The target is the CoA carboxyltransferase N-terminal domain of the probable biotin-dependent acyl-coenzyme A carboxylase beta3 subunit from Mycobacterium bovis.

Target sequence: MSRITTDQLRHAVLDRGSFVSWDSEPLAVPVADSYARELAAARAATGADESVQTGEGRVFGRRVAVVACEFDFLGGSIGVAAAERITAAVERATAERLPLLASPSSGGTRMQEGTVAFLQMVKIAAAIQLHNQARLPYLVYLRHPTTGGVFASWGSLGHLTVAEPGALIGFLGPRVYELLYGDPFPSGVQTAENLRRHGIIDGVVALDRLRPMLDRALTVLIDAPEPLPAPQTPAP

Starting minibinder: RRRLTRVERRLNATVRTLVFELKANGGTPEEVDEVEKAFESLLSSFGLRSIEAANMTPKEFVDHFYGS

Predicted structure:
Amino acid sequence: MSRITTDQLRHAVLDRGSFVSWDSEPLAVPVADSYARELAAARAATGADESVQTGEGRVFGRRVAVVACEFDFLGGSIGVAAAERITAAVERATAERLPLLASPSSGGTRMQEGTVAFLQMVKIAAAIQLHNQARLPYLVYLRHPTTGGVFASWGSLGHLTVAEPGALIGFLGPRVYELLYGDPFPSGVQTAENLRRHGIIDGVVALDRLRPMLDRALTVLIDAPEPLPAPQTPAP
Amino acid sequence: RRRLTRVERRLNATVRTLVFELKANGGTPEEVDEVEKAFESLLSSFGLRSIEAANMTPKEFVDHFYGS
Repeated sequence: MSRITTDQLRHAVLDRGSFVSWDSEPLAVPVADSYARELAAARAATGADESVQTGEGRVFGRRVAVVACEFDFLGGSIGVAAAERITAAVERATAERLPLLASPSSGGTRMQEGTVAFLQMVKIAAAIQLHNQARLPYLVYLRHPTTGGVFASWGSLGHLTVAEPGALIGFLGPRVYELLYGDPFPSGVQTAENLRRHGIIDGVVALDRLRPMLDRALTVLIDAPEPLPAPQTPAP
Repeated sequence: RRRLTRVERRLNATVRTLVFELKANGGTPEEVDEVEKAFESLLSSFGLRSIEAANMTPKEFVDHFYGS
């Protein structure tokens, strides 16, 4: 299954010429020489400086903050620098009172950075909760693949969470399952369609249908007579 | 006991997922405890409950959250 790139996502969703990057140079962290070489190789191979790009654009004239993962950069993995970029973008969206579109494509936590990378998911989840408590829309478009701590946290917390058709989407990465349990992950369980069937996500949407759906969702969420209510329905 | 809300279920699933990832990559019991406590603190700060699932295996997690 070919992967949707950040360029393809922006071109499909945002008004032409409206994208403005919020990204600055990634936060420098001390790294071992072997990991530094992996980072350099990923930058050379993808042209990206990290696994996530942030900024804003317009969807039918509405300003929207955007956070999008690039899977080809170290599997879309989230380490300290990527997490800081995401957190800053979420905080800016909240401060500027913008709806937020997140489009993950990630195998999860950046293992090369150890335990500190796992703690970054706390920081991202906190920022998103504050955005939601400010009653600002948070919309998620999950691209193939999105698993592990990324899906489990900020990838599944949307007011509307939809996924690319046929995508591998789920809480537990197949490699992690196999390493801990000793058997291959069962087929058909962690798919966009099965997650929709179980109510874990809200829908399955092809990329070429995403822009009109976002317009409709933003119209409902922003133009409603009252602020968007916080999610309070108990889980079944 | 009151059933968990959607947000409570998602954040508790996050804790379990991160613990599995950490263990798969050689995380010590101390490192696991640090991650669990950080998420427990996050849940508490938003008035959300944590679940008691410390011994859940990957298979049990899959069965619980996907109904298989």

Every structure and binding effect here is predicted by computation, and none is measured in a laboratory.

## Candidate 1

Binder F46 rests on target A126, Q129, L130 and Q133. Binder Y66 hydrogen-bonds to target Q190 and the F171 backbone amid hydrophobic neighbours, while R3 and L4 make no steady contact. Are R3M, L4W, F46Y and Y66L expected to enhance or reduce affinity?

Result: Expected to reduce it, so the starting design remains the reference, the design to beat. No reliable pose emerges. Leucine cannot make tyrosine's side-chain hydrogen bonds, a plausible cost, though the other mutations may contribute.

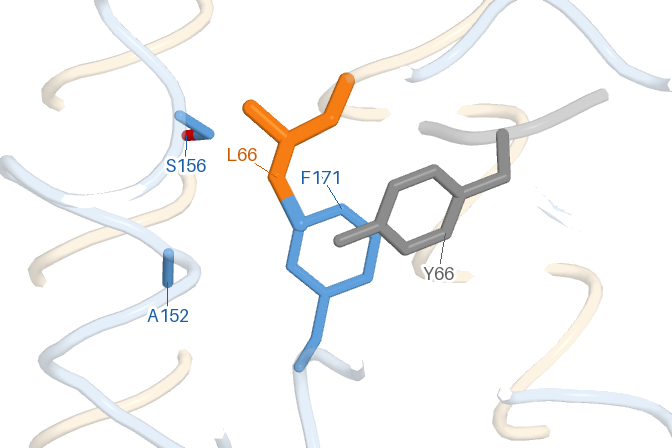
Y66L near target A152, S156 and F171, with the old side chain gray, the new one orange and target residues blue. Only one of the repeated predictions is pictured each time, with dashes for its possible hydrogen bonds; some don't hold up in repeat predictions, and the text doesn't count them.

## Candidate 2

Binder P58, in helix 3, sits against target Y177, L180 and Y181, while loop residue R3 has no lasting partner. Which direction does predicted binding move with R3N and P58V?

Result: Slightly upward, making this the reference. V58 keeps proline's partners and adds target L172. N3 stays uninvolved, so fuller hydrophobic packing is the likelier explanation.

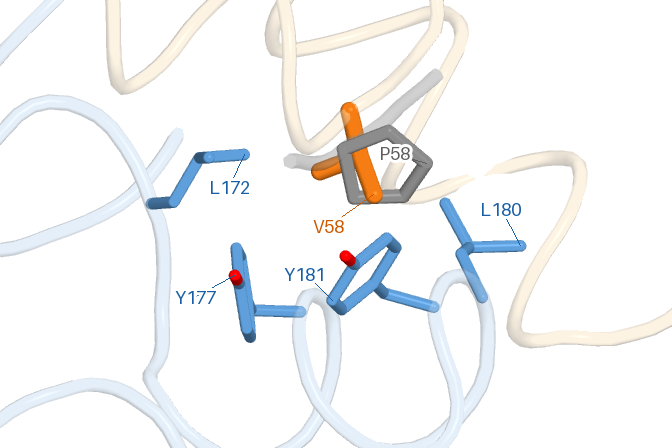
P58V beside target L172, Y177, L180 and Y181.

## Candidate 3

In helix 1, binder R10 and L11 touch target L157, and R10 hydrogen-bonds to the target's I200 backbone. Binder T14 lies on target A152 and S153, bonding to the A152 backbone, and F65 meets target F171. What would you expect from R10K, L11F, T14L and F65Y?

Result: Expect stronger binding, probably, and all four carry forward. K10 now bonds to the target's S156 backbone, F11 reaches target A125 and Q129, and Y65 stays on F171. L14 keeps its packing without the hydrogen bond. Larger nonpolar side chains may fit this surface better, but no single mutation can take the credit.

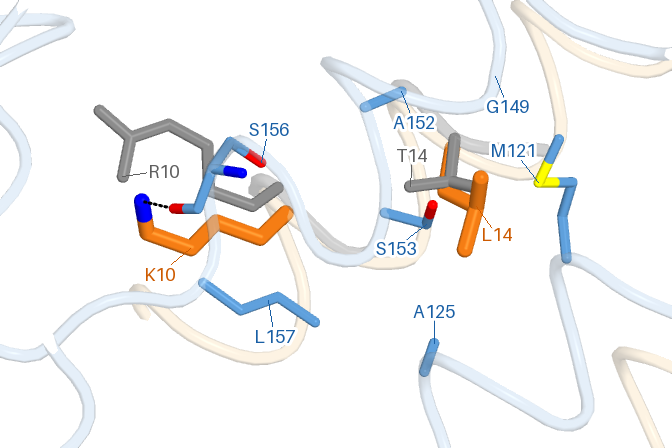
R10K and T14L with target residues including A152, S153, S156 and L157.

## Candidate 4

Neither binder N3 nor L43 steadily touches the target. Is the N3G, L43I variant likely to gain or lose affinity?

Result: Likely to lose a little, so the reference stands. Both positions remain out of contact, but binder Y66 loses its packing on target F171, suggesting an indirect effect.

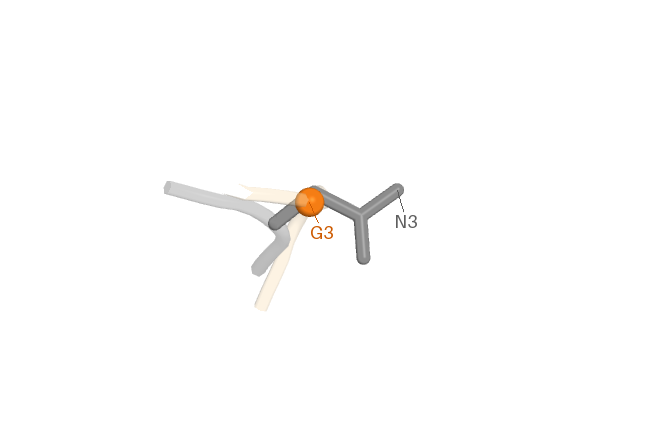
N3G, with no target residue close enough to draw.

## Candidate 5

Binder V7 grazes target Q129, G67 grazes target H198, and L42 sits on target V122 and A126. Loop residue T28 has no partner. Do V7E, T28S, L42M and G67Y help or hurt?

Result: They help predicted binding slightly, giving a new reference. E7 hydrogen-bonds to target Q129, M42 keeps leucine's partners, Y67 brushes target V189 and S28 stays free. Pairing a carboxylate with the glutamine amide may supply the gain.

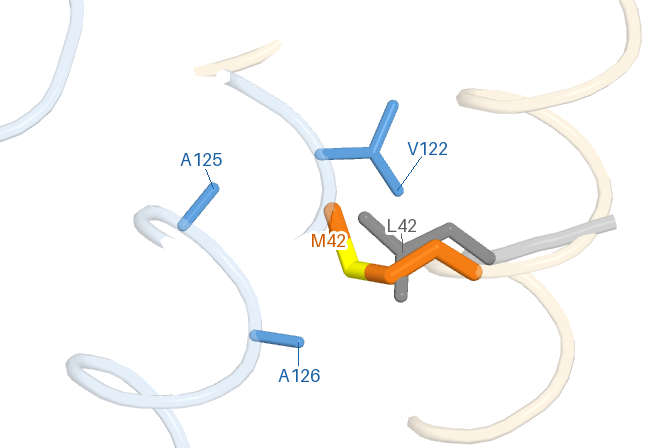
L42M beside target V122, A125 and A126.

## Candidate 6

Binder E21 hydrogen-bonds to target T109 and the G149 backbone, and E31 to target T115. Binder L22 touches target F118, and M42 covers target V122 and A126. Are E21N, L22V, E31T and M42W expected to enhance or reduce affinity?

Result: Expected to reduce it sharply, and they are dropped. The binder has no dependable pose. The shorter side chains may fall short of their partners, or tryptophan may crowd the interface.

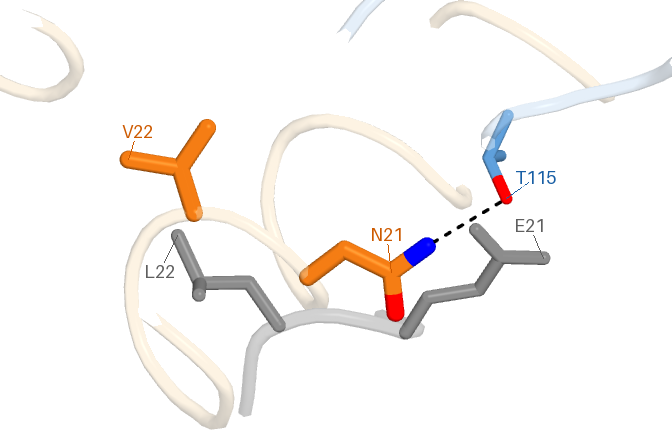
E21N and L22V with target T115.

## Candidate 7

Binder P29 and V32, early in helix 2, have no steady target partners. Which direction does predicted binding move with P29S and V32I?

Result: Nowhere; it stays about flat, and the reference is kept. Neither replacement engages the target, which probably explains the tolerance.

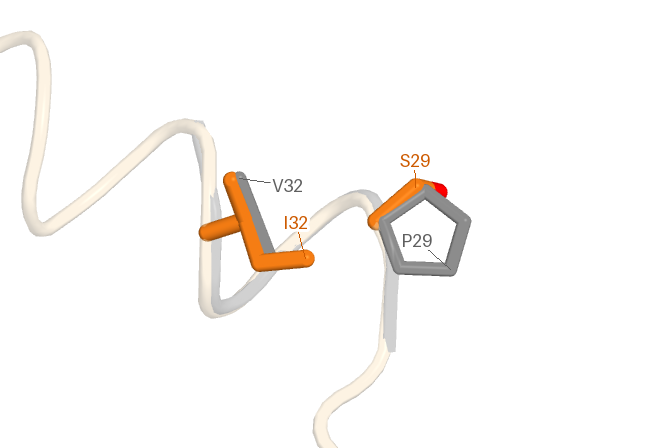
P29S and V32I, with no target residue in drawing range.

## Candidate 8

Binder F11 touches target Q129 and L157, L14 covers target A152 and S153, and M42 meets target V122 and A126. D33 is uninvolved. What would you expect from F11L, L14A, D33E and M42L?

Result: Expect weaker binding, likely, so the reference holds. L11 loses target Q129, while L42 adds target A125. A14 keeps its neighbours, but a lone methyl group probably fills the space less well.

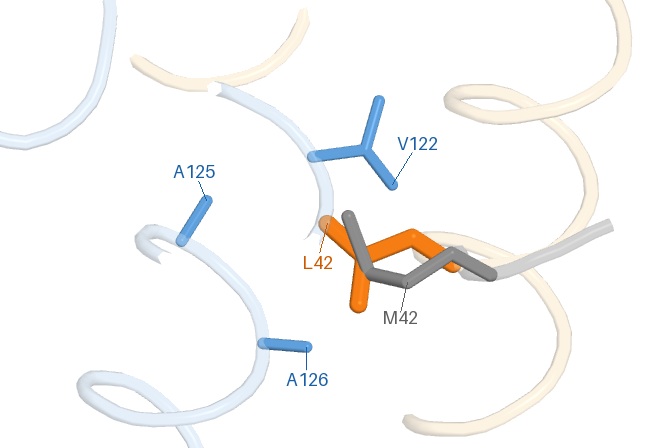
M42L against target V122, A125 and A126.

## Candidate 9

Binder N25 touches target M111, E34 touches target L119, and A38 skims target L119 and V122. Binder V58 occupies the patch around target Y177. Is the N25L, E34L, A38Y, V58I variant likely to gain or lose affinity?

Result: Likely to lose a great deal, and it is set aside. L25 gains contacts, I58 keeps valine's, and Y38 hydrogen-bonds to target Q129 and nearby backbone. However, the pose shifts, L34 disengages and binder E7 loses its bond to Q129. The bulky tyrosine may win its contacts by displacing the binder.

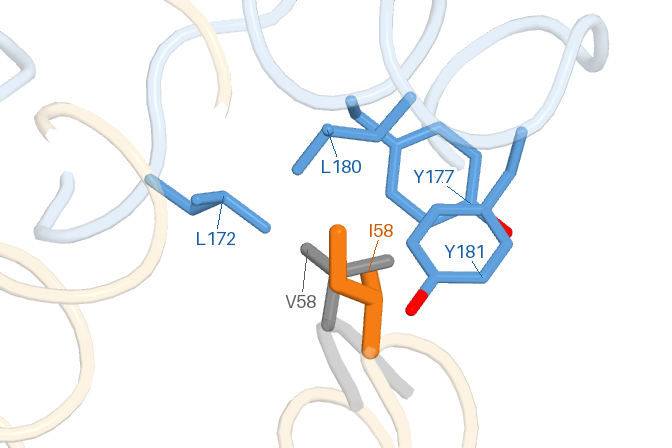
V58I among target L172, Y177, L180 and Y181.

## Candidate 10

Binder E7 bonds to target Q129, and F39 leans on target M121 and V122. S41 and L43 lack steady partners. Do E7T, F39A, S41R and L43F help or hurt?

Result: Neither, by prediction, and the reference is unchanged. T7 and A39 only graze the target, while R41 and F43 stay clear. The original contacts at 7 and 39 appear dispensable in this combination.

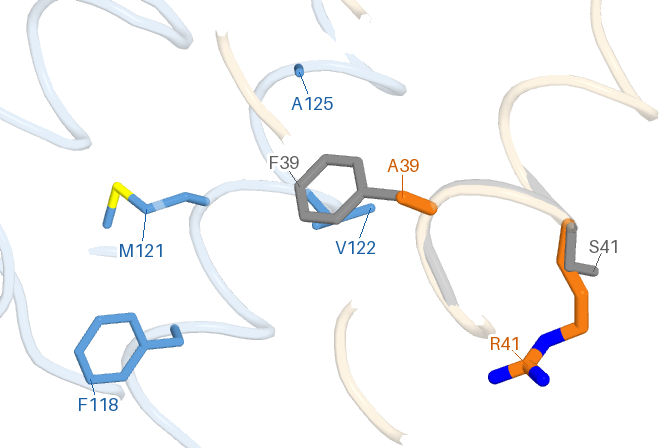
F39A and S41R with target F118, M121, V122 and A125.

## Candidate 11

Binder F11 meets target Q129 and L157, and F39 meets target M121 and V122. Loop residues G27 and M56 make no lasting contact. Are F11L, G27A, F39A and M56V expected to enhance or reduce affinity?

Result: Expected to reduce it, so none is kept. L11 and A39 make only glancing contact, and binder E21 loses packing on target M111 and F118. Removing both rings could contribute, but the loop mutations may matter as much.

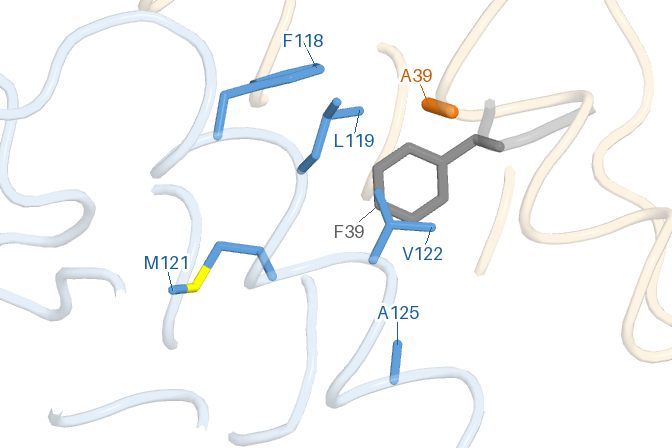
F39A near target F118, L119, M121, V122 and A125.

## Candidate 12

Binder M42 lies on target V122 and A126, and V58 on target L172, Y177, L180 and Y181. Which direction does predicted binding move with M42L and V58P, both returns to starting residues?

Result: Downward, and the reference stays. L42 keeps the same partners, whereas P58 loses target L172 and L180. This again suggests that valine covers the hydrophobic patch better than proline.

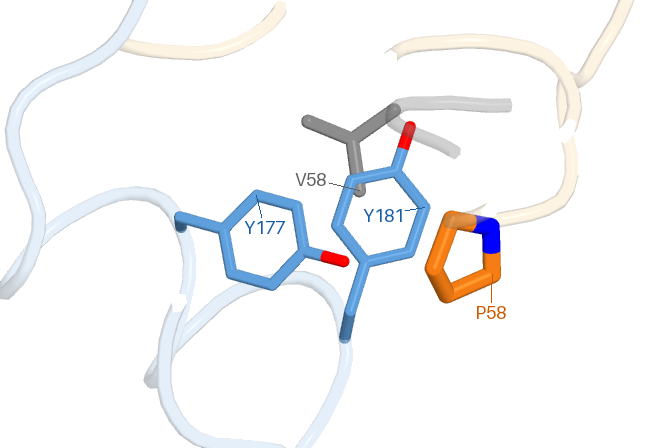
V58P beside target Y177 and Y181.

## Candidate 13

Binder A24 nestles against target V176, L179 and L180, while F46 spans target A126, Q129, L130 and Q133. What would you expect from A24Y and F46S?

Result: Expect much weaker binding, and the pair is discarded. With no trustworthy pose, the cause is uncertain. Tyrosine may overfill alanine's space, and serine offers little of phenylalanine's packing surface.

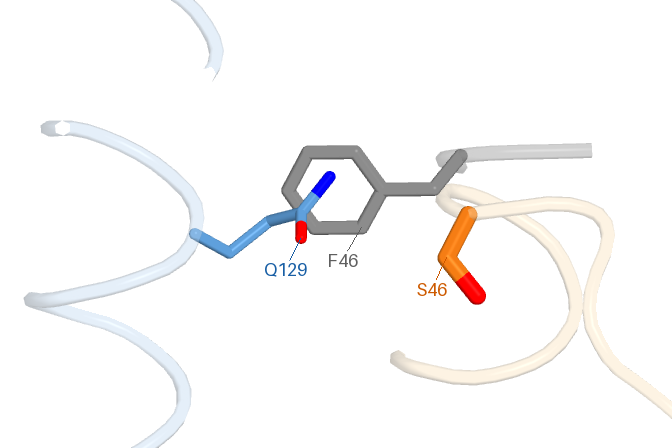
F46S with target Q129.

## Candidate 14

Binder F11 contacts target Q129 and L157, L14 contacts target A152 and S153, and M42 contacts target V122 and A126. S41 is free. Is the F11L, L14A, S41R, M42P variant likely to gain or lose affinity?

Result: Likely to lose heavily, leaving the reference in place. No convincing pose forms. Proline lacks the backbone hydrogen that a helix relies on, so it may disrupt helix 2 while the smaller side chains thin helix 1's packing.

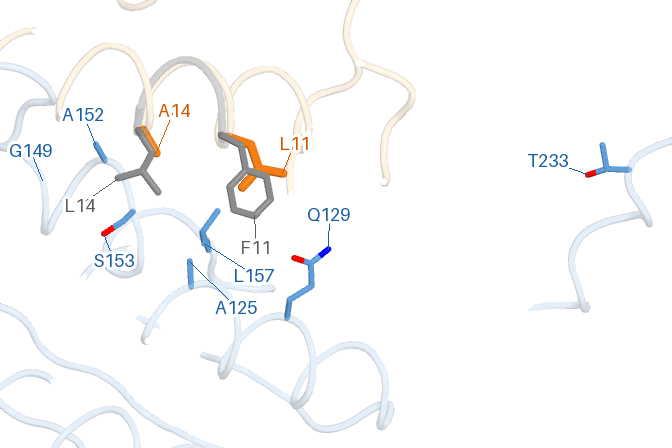
L14A and F11L with target residues including Q129, A152, S153 and L157.

## Candidate 15

Binder E31 hydrogen-bonds to target T115, and F46 lies along the target helix from A126 to Q133. Do E31Q and F46H help or hurt?

Result: They hurt predicted binding badly and are dropped. Q31 touches T115 without the hydrogen bond. H46 bonds to target Q133 but leaves A126. New polar bonds apparently fail to repay the losses, though either mutation could be responsible.

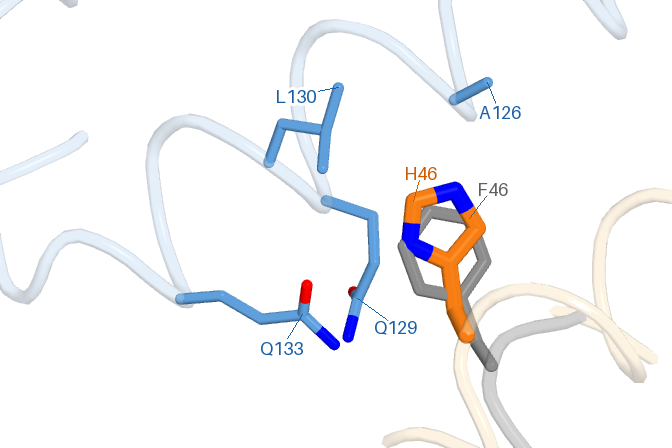
F46H beside target A126, Q129, L130 and Q133.

## Candidate 16

Binder L18 sits against target F118 and M121, and E7 bonds to target Q129. Binder M42 and V58 cover the patches around target V122 and Y177, respectively. Are E7V, L18K, M42L and V58P expected to enhance or reduce affinity?

Result: Expected to reduce it greatly, so the reference remains. K18 loses target M121, V7 loses the hydrogen bond, and L42 and P58 both shed contacts. Placing a charge against nonpolar residues probably compounds the reversions.

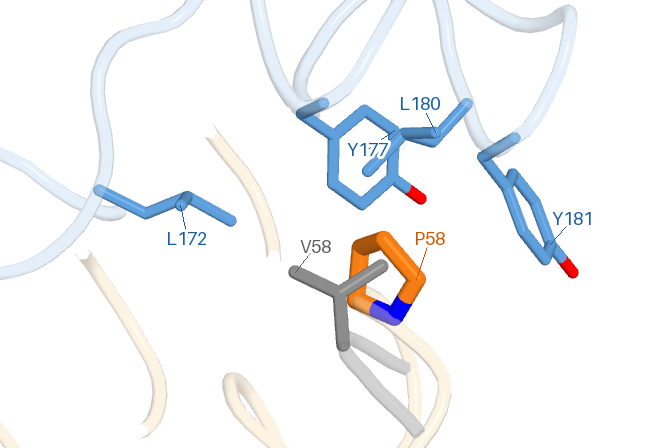
V58P with target L172, Y177, L180 and Y181.

## Candidate 17

Binder E21 bonds to target T109 and the G149 backbone while touching M111, F118 and G148. Binder V62 rests on target Y177 and F185. Which direction does predicted binding move with E21S and V62L?

Result: Steeply downward, and neither is kept. S21 retains only target F118. L62 adds target L172, but binder V58 loses target Y177 and L180. Serine is probably too short for glutamate's bonds, and leucine may also unseat helix 3.

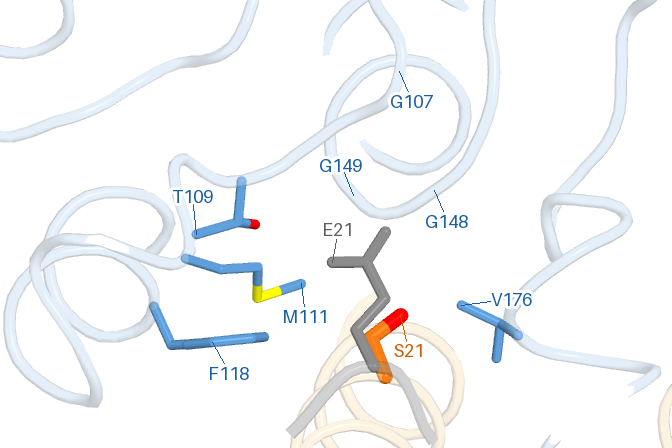
E21S with target residues including T109, M111, F118, G148 and G149.

## Candidate 18

Binder F11 touches target Q129 and L157, while F39 and M42 together cover target M121, V122 and A126. Loop residue A54 has no partner. What would you expect from F11L, F39A, M42L and A54L?

Result: Expect roughly unchanged binding, with the reference retained. L11 and L54 make no steady contact, A39 makes little, and L42 meets target V122 and K123. Both rings can apparently be spared here. The contacts do not explain why this fares better than candidate 11.

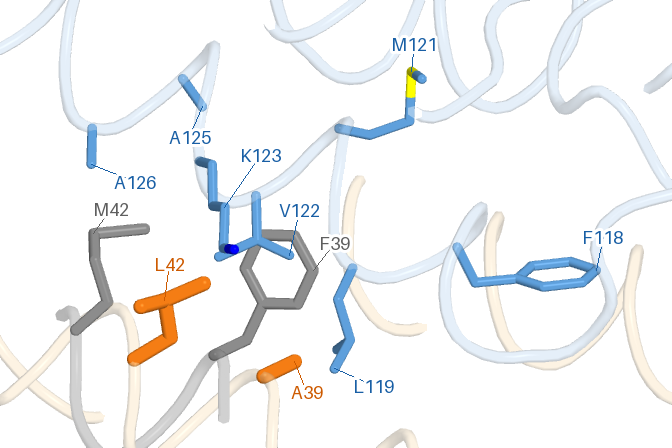
M42L and F39A with target residues including M121, V122, K123 and A126.

## Candidate 19

Binder S50, in a loop, and H64, in helix 3, have no steady hold on the target. Is the S50M, H64Y variant likely to gain or lose affinity?

Result: Likely to gain slightly, and it becomes the reference. Neither new side chain engages the target, so the contacts leave the gain unexplained.

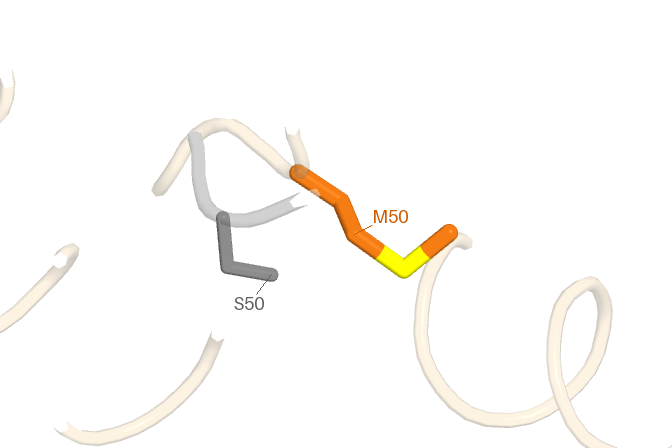
S50M, with no target residue near enough to show.

## What this target wants

Candidate 19 is the best design overall, carrying R3N, V7E, R10K, L11F, T14L, T28S, L42M, S50M, P58V, H64Y, F65Y and G67Y. Its predicted binding is far better than the starting design's, and its interface is modelled with moderate confidence.

Final sequence: RRNLTREERKFNALVRTLVFELKANGGSPEEVDEVEKAFESMLSSFGLRMIEAANMTVKEFVDYYYYS

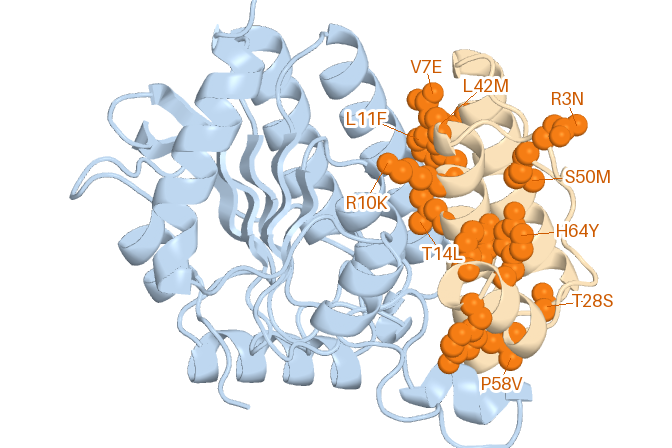
The final complex, with the target pale blue, the binder pale orange and side chains that differ from the start as orange spheres.

Because mutations always arrive in groups, each preference is an inference. On binder helix 1, the predictions favor leucine at 14 against target A152 and S153, and at 18 against target F118 and M121. They also favor glutamate at 21, long enough to bond to target T109 and the G149 backbone, and a small alanine at 24.

On helix 2, they favor phenylalanine at 46, since every candidate with tyrosine, serine or histidine there fares worse. Methionine suits 42, although leucine can be tolerated. On helix 3, they favor valine at 58 and 62 for the hydrophobic surface around target Y177, and tyrosine at 66, which combines packing with bonds to target Q190 and the F171 backbone. Binder positions 7, 11 and 39 look more negotiable.

The predictions argue against a charge at 18, short side chains at 14 or 21, bulky rings at 24 or 38, and proline at 42 or 58. They favor modest additions that preserve the existing fit over new contacts that come with a shifted pose.